User: The target is the bacterial flagellar protein FliJ.

Target sequence: MTSIARKIDKIEPLIKIRRLQLDQQLYIAQEIQIRKNAAKDELMRCQHMYIKGIDRLNQERQSPERKMLDALERSVDHAKSLWHKRLLDLRAVEAEERVQEQVVKLAYKNLKMLEKLDERYTVDLNEHLKKIEQKQLDEFAIQSARRKI

Starting minibinder: MAKVKVSVKKVKDFAKENGLKLFESDSDSNDSFYMMISLEDLAKLLGLEPPDEPSEFDSLILSIDKSKKKLEVLSPDPMPDGFPEEVELEED

Predicted starting complex, target first:
Amino acid sequence: MTSIARKIDKIEPLIKIRRLQLDQQLYIAQEIQIRKNAAKDELMRCQHMYIKGIDRLNQERQSPERKMLDALERSVDHAKSLWHKRLLDLRAVEAEERVQEQVVKLAYKNLKMLEKLDERYTVDLNEHLKKIEQKQLDEFAIQSARRKI
Amino acid sequence: MAKVKVSVKKVKDFAKENGLKLFESDSDSNDSFYMMISLEDLAKLLGLEPPDEPSEFDSLILSIDKSKKKLEVLSPDPMPDGFPEEVELEED
Repeated sequence: MTSIARKIDKIEPLIKIRRLQLDQQLYIAQEIQIRKNAAKDELMRCQHMYIKGIDRLNQERQSPERKMLDALERSVDHAKSLWHKRLLDLRAVEAEERVQEQVVKLAYKNLKMLEKLDERYTVDLNEHLKKIEQKQLDEFAIQSARRKI
Repeated sequence: MAKVKVSVKKVKDFAKENGLKLFESDSDSNDSFYMMISLEDLAKLLGLEPPDEPSEFDSLILSIDKSKKKLEVLSPDPMPDGFPEEVELEED
């Protein structure tokens, strides 16, 4: 067994481990994306409710009777508070996303470094085997030429 | 003087070009509409400097009242320096 083949045997299990680690980080990134989309949907619902509240409040402010102003103002204040809370939730998920993107990037780089090394060893092994084959062919040709002397 | 103004046509054209949704008032007597917009897109709409930390997410609401000729910016947070909370509507 050649020294190059032993290097390949040592590095291949490490590549498998790094692939599993990358896959784990990609799975976590996917879960964060799902939560981000859900947070966006909730924020949009709160924004829509706030728009409806503001529209109704503006209509009531134009009414000479103004009978429902207190209740509408409290409802709009509540909707604005929910809007703010949902925005903070989204910002928190976006912060998690940014951190996880860096974790995925590092895992990818670590895997790629080992894959490049494995590729180089594979090329070196193939070149070594070609040299052995060529030497055997040259020895056969020399032996054949000596018989014809 | 560079006081910021915008037309209703420009707002509607901008919404169409950027895929932003308009919400018309429920009242027949209220000539108003609303639009969800990001701070970055608001800067583009009004010709302002882009924000330091741009976001493509629509975190703001524009309230456009054609009868009062006003555009209001509704935000859950205080607006950054250089961004108005109220803009006059100009003629189309």

Reply: All structures and binding outcomes here are computed predictions, not measurements.

User: Binder F57 rests against target K40, L43 and L90, and binder I61 against target Q47, I51 and W83. Is it true that F57L/I61L would leave predicted binding unaffected?

Reply: No, predicted binding drops sharply, and no reliable complex emerges. Both substitutions stay hydrophobic, so side-chain shape may matter, though either could be responsible.

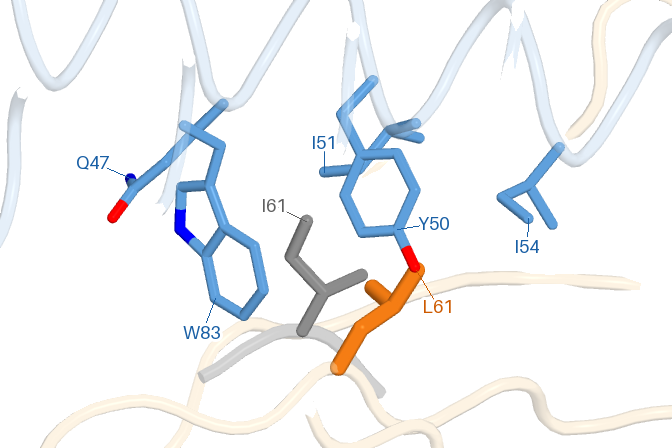
I61L beside target Q47, I51 and W83, with the old side chain gray, the new one orange and target residues blue. Each close-up shows one of several predicted models, with close polar atoms joined by dashes; only those that persist from model to model count as bonds in the text.

User: Binder F23 lies against target H48 and I51, and binder P76 against target W83, H84 and L87. Does F23D/P76I reduce the modelled hold on the target?

Reply: Yes, the modelled hold is greatly reduced, leaving the binder's placement uncertain. Aspartate may suit the nonpolar contact poorly, and losing proline may loosen its loop.

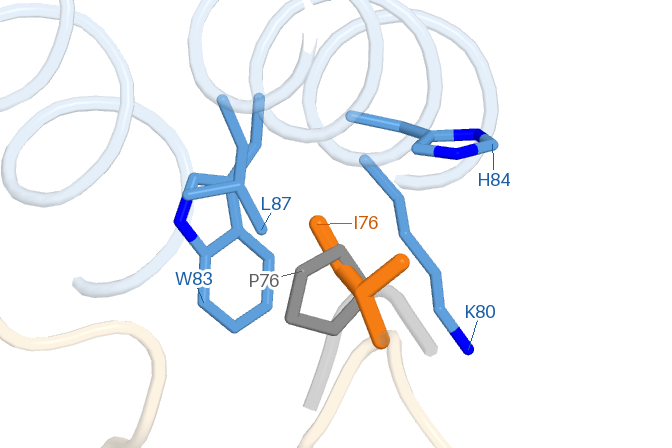
P76I beside target W83, H84 and L87.

User: Binder S59 grazes target Q47, W83 and L87, and binder S75 grazes target K80 and W83, next to the binder's P76 contact. Would S59L/S75Y/P76Q be a stronger or weaker candidate?

Reply: Much weaker, the prediction suggests, with no dependable binding mode. Larger side chains may crowd target W83, or the lost proline may again be costly.

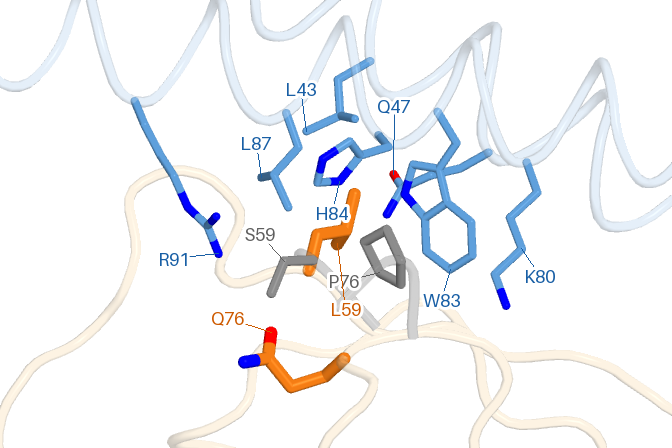
P76Q/S59L overlaid on the parent pose, near target Q47, W83 and L87.

User: Binder D26 hydrogen-bonds through its backbone to target D55, bringing like charges together. Should I expect D26N/S59T/S75K, which also replaces those two serines, to boost binding?

Reply: No, expect a steep decline. The binder finds no convincing position. Any relief of repulsion seems outweighed, perhaps because the new lysine would sit near target K80.

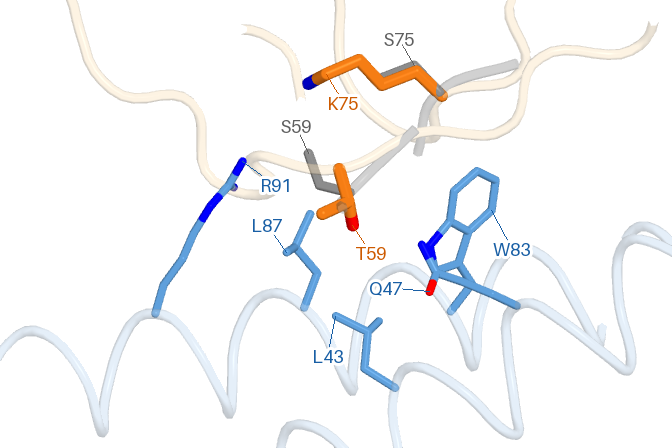
S59T/S75K overlaid on the parent pose, near target Q47, W83 and L87.

User: Binder Y34 touches target I51 and hydrogen-bonds to target D55, binder K68 skims target Q62, and binder L74 covers target Y50 and I54. Is Y34F/K68R/L74D predicted to bind more strongly?

Reply: No, it is predicted to bind far more weakly, without a trustworthy arrangement. Plausible costs are the missing tyrosine hydroxyl and a short acid facing a hydrophobic patch.

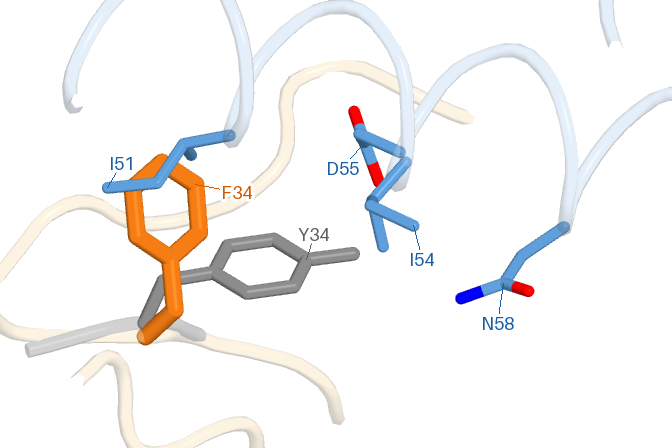
Y34F overlaid on the parent pose, near target I51 and D55.

User: F23Y/F57D/S59Y replaces the ring on target H48 and I51, the ring on target K40, L43 and L90, and the serine near target W83. Would predicted binding be unaffected?

Reply: No, predicted binding rises, and this becomes the parent sequence. Binder Y23 keeps the old contacts. Binder D57 forms a salt bridge with target K40 and touches L90, despite the target's acidic E94 nearby. Binder Y59 lies against target L87 and makes a backbone hydrogen bond to W83. The charge pair and added packing may both help, but their effects cannot be separated.

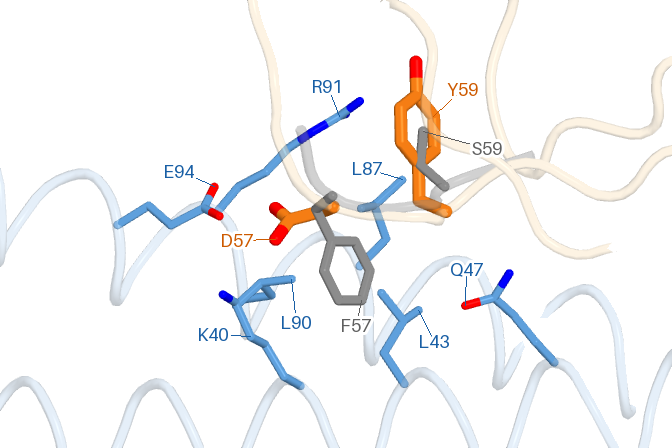
F57D/S59Y among target K40, L87, L90 and E94.

User: Binder Y59 now engages target W83 and L87, while binder I61 nestles among target Q47, Y50, I51 and W83. Does Y59F/I61A reduce the predicted hold?

Reply: Yes, the predicted hold is far weaker, and the docking becomes unreliable. Phenylalanine preserves the ring, so the likelier cause is a gap left by alanine at the center of the interface.

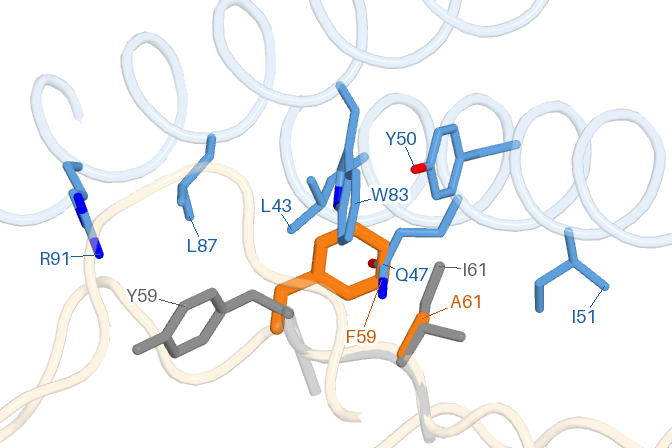
Y59F/I61A overlaid on the parent pose, near target Q47, I51, W83 and L87.

User: Binder S27 touches target Q59, and binder M36 spans target M44, Q47, H48 and I51. Would S27D/M36Y be a stronger or weaker candidate?

Reply: Far weaker, as modelled. Binder D27 hardly reaches target Q59, and binder Y36 keeps only target M44 and Q47. Binder Y23 loses its packing, and binder S25 its hydrogen bond to target D55. A rigid ring may fit poorly where methionine can bend.

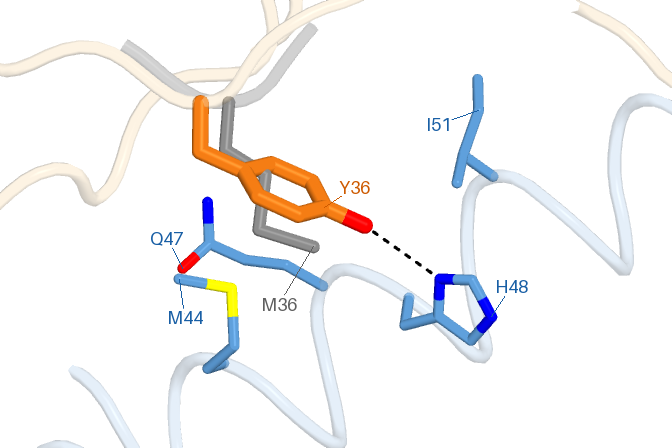
M36Y beside target M44, Q47, H48 and I51.

User: Binder S55 makes no lasting contact, and binder L74 rests on target Y50. Should I expect S55N/L74R to boost binding?

Reply: Yes, a boost is predicted, making this the parent sequence. Binder R74 lies against target Y50 and I51, while binder N55 just brushes target R91. Binder Y34 shifts its hydrogen bond from target D55 to H48 and packs there too. Binder Y23 releases target I51, and binder S27 eases off target Q59. Arginine's long chain may supply useful packing, although neither substitution is tried alone.

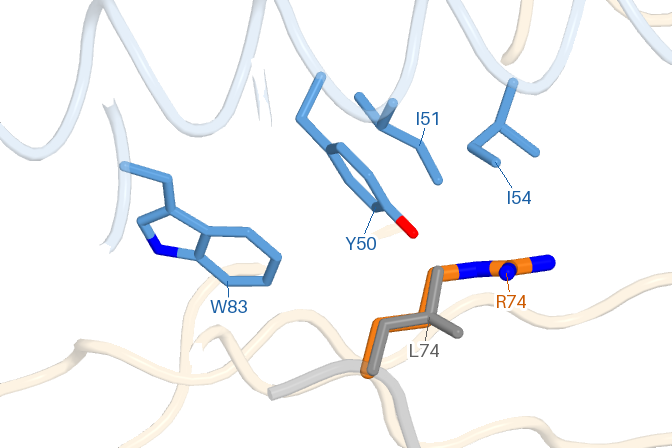
L74R beside target Y50, I51, I54 and W83.

User: Binder N55 brushes target R91. Binder D58 and Y59 make backbone hydrogen bonds to target Q47, with Y59 also engaging target W83 and L87. Is N55D/D58Y/Y59V predicted to bind more strongly?

Reply: No, predicted binding is much weaker, with no credible complex. Adding a ring and a branched valine may distort the loop presenting those backbone bonds.

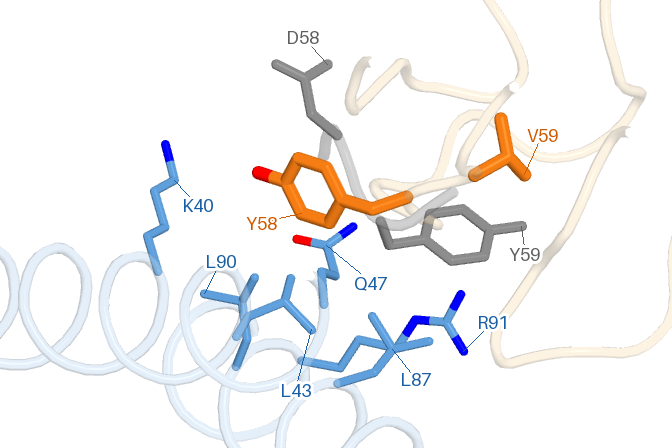
Y59V/D58Y overlaid on the parent pose, near target L43, Q47 and L87.

User: Binder S27 skims target D55 and Q59, binder D57 touches target L90 near E94, and binder D77 forms a salt bridge with target R91. Is it true that S27Y/D57N/D77M leaves predicted binding unaffected?

Reply: No, predicted binding drops. Binder Y27 lies on target D55 and Q59 and bonds to the target's R56 backbone, binder M77 meets target H84, and binder N57 disengages. Despite some other new contacts, the salt bridge disappears, as do backbone bonds from binder D58, Y59 and L60. Extra packing apparently fails to repay those polar losses.

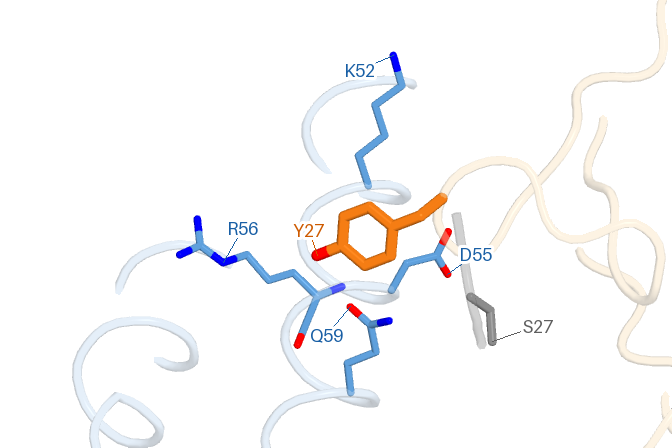
S27Y near target D55, R56 and Q59, with the old binder overlaid on the new pose.

User: Binder D26 makes backbone bonds to target D55 and Q59, binder Y34 engages target H48 and I51, and binder I61 meets target Q47, I51 and W83. Does D26T/Y34Q/I61Y reduce the computed hold?

Reply: Yes, the computed hold falls steeply, and no clear placement remains. Tyrosine may overfill the isoleucine's space, while glutamine gives up an aromatic surface.

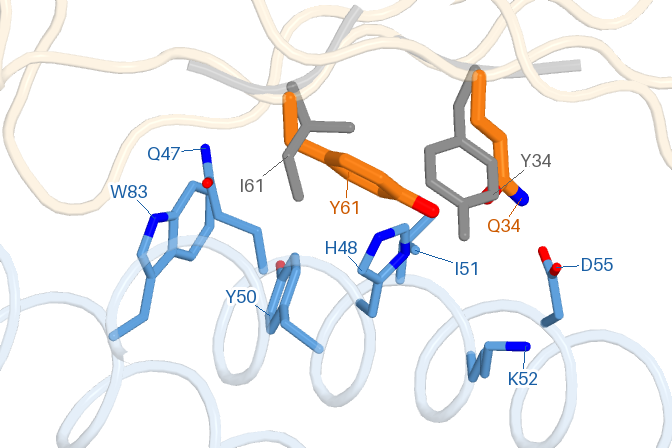
I61Y/Y34Q overlaid on the parent pose, near target Q47, H48, I51 and W83.

User: Binder S27 lightly touches target D55 and Q59, binder D28 rests on target Q59, and binder R74 on target Y50 and I51. Would S27G/D28S/R74F be a stronger or weaker candidate?

Reply: Neither; it is predicted to be about equivalent, so the parent sequence stays. Binder F74 covers target Y50, I51, I54 and W83, but binder G27 and S28 make no stable contact, and binder S25 loses its bond to target D55. Broader packing may offset the loop's losses.

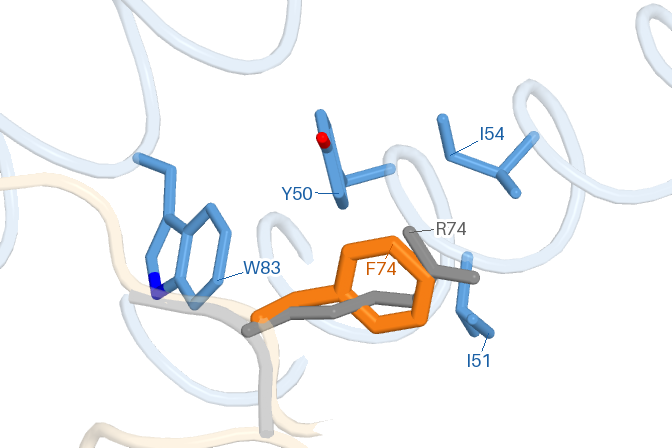
R74F beside target Y50, I51, I54 and W83.

User: Binder L60 bonds through its backbone to target Q47, and binder S75 grazes target K80 and W83. Should I expect L60E/S75V to boost binding?

Reply: No, expect a large decline. The complex is too uncertain for contacts to explain it, though a charge replacing leucine could unsettle the binder's second strand.

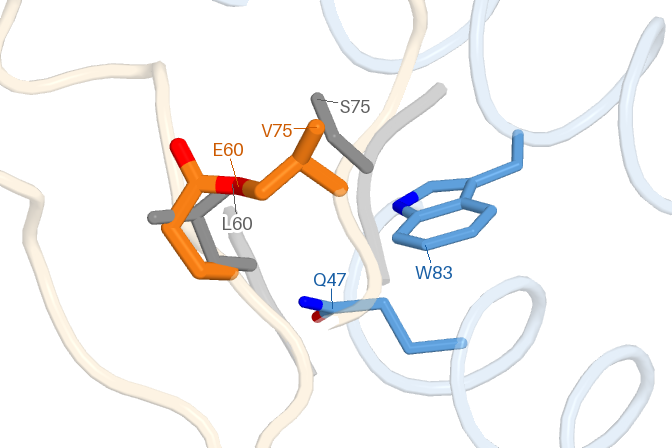
L60E/S75V overlaid on the parent pose, near target Q47 and W83.

User: Binder D58 and L60 both make backbone bonds to target Q47, and binder S63 just reaches target I51. Is D58Q/L60K/S63T predicted to bind more strongly?

Reply: No, it is predicted to bind far more weakly. Binder Q58 keeps its bond and T63 its light contact, but binder K60 only grazes target Q47. Binder Y59 loses its backbone bonds, and binder R74 leaves target I51. Contacts gained with target M44 and K40 do not appear to compensate. A charge at binder position 60 may again disturb the backbone.

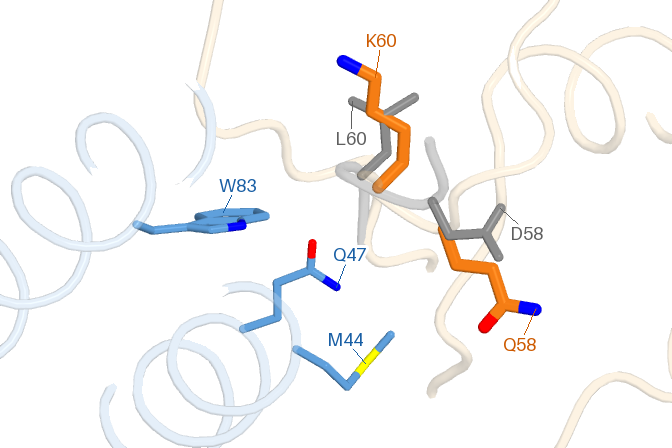
D58Q/L60K beside target M44, Q47 and W83.

User: Binder M36 now lies against target Q47 and H48, and binder N55 brushes target R91. Would M36Y/N55S leave predicted binding unaffected?

Reply: No, predicted binding falls. Binder Y36 touches only target Q47, binder S55 makes no lasting contact, and binder Y23 and Y34 both lose target H48. Both variants carrying M36Y shed contacts with that histidine, suggesting the ring disrupts its neighbors.

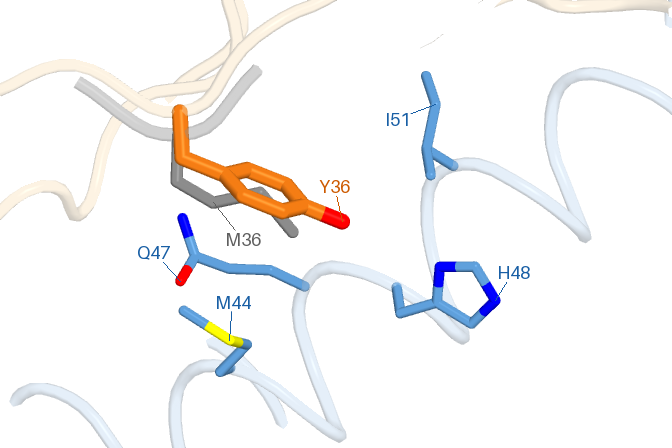
M36Y among target M44, Q47, H48 and I51.

User: Binder Y34 hydrogen-bonds to target H48 and lies against it and I51, which binder S63 also skims. Does Y34M/S63R reduce the predicted hold?

Reply: Yes, the predicted hold is greatly reduced. Binder M34 keeps the packing without the hydrogen bond. Binder R63 forms a salt bridge with target D55, but binder S25 and D26 lose their bonds to that residue, and binder L60 its bond to target Q47. The arginine may displace a more useful network.

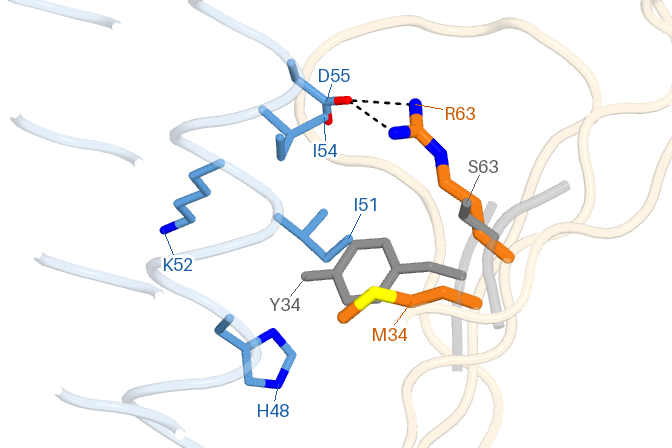
Y34M/S63R beside target H48, I51 and D55.

User: Which design comes out best overall?

Reply: The parent sequence carrying F23Y/S55N/F57D/S59Y/L74R, which is predicted to bind far better than the start, with a confidently modelled interface.

Final sequence: MAKVKVSVKKVKDFAKENGLKLYESDSDSNDSFYMMISLEDLAKLLGLEPPDEPNEDDYLILSIDKSKKKLEVRSPDPMPDGFPEEVELEED

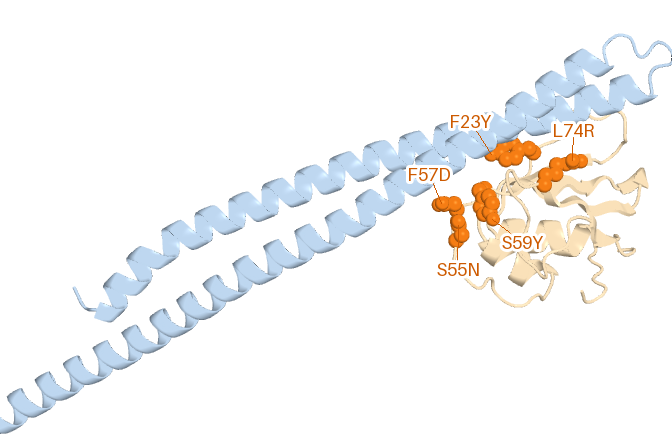
The final complex, with the target pale blue, the binder pale orange and side chains that differ from the start as orange spheres.

User: What does this target want from a binder?

Reply: Every variant combines substitutions, so individual preferences are inferences. The predictions favor a closely fitted center: branched, hydrophobic binder I61 against target Q47, I51 and W83, flexible binder M36 against target Q47 and H48, and binder Y23 and Y34 on target H48, the latter adding a hydrogen bond.

Around it, they favor backbone bonds from binder D58, Y59 and L60 to target Q47, and bonds from binder S25 and D26 to target D55. Binder Y59 offers a ring to target L87, binder P76 fits against target W83 and H84, and acidic binder D77 pairs with target R91. Binder position 74 suits a long or aromatic side chain over target Y50 and I51, while position 57 tolerates aspartate.

The predictions disfavor variants that reshape binder I61, replace binder P76 or Y34, or put tyrosine at binder position 36, a charge at 60, or aspartate at 23 or 74. They also argue against gaining side-chain contacts at the expense of the backbone bonds to target Q47.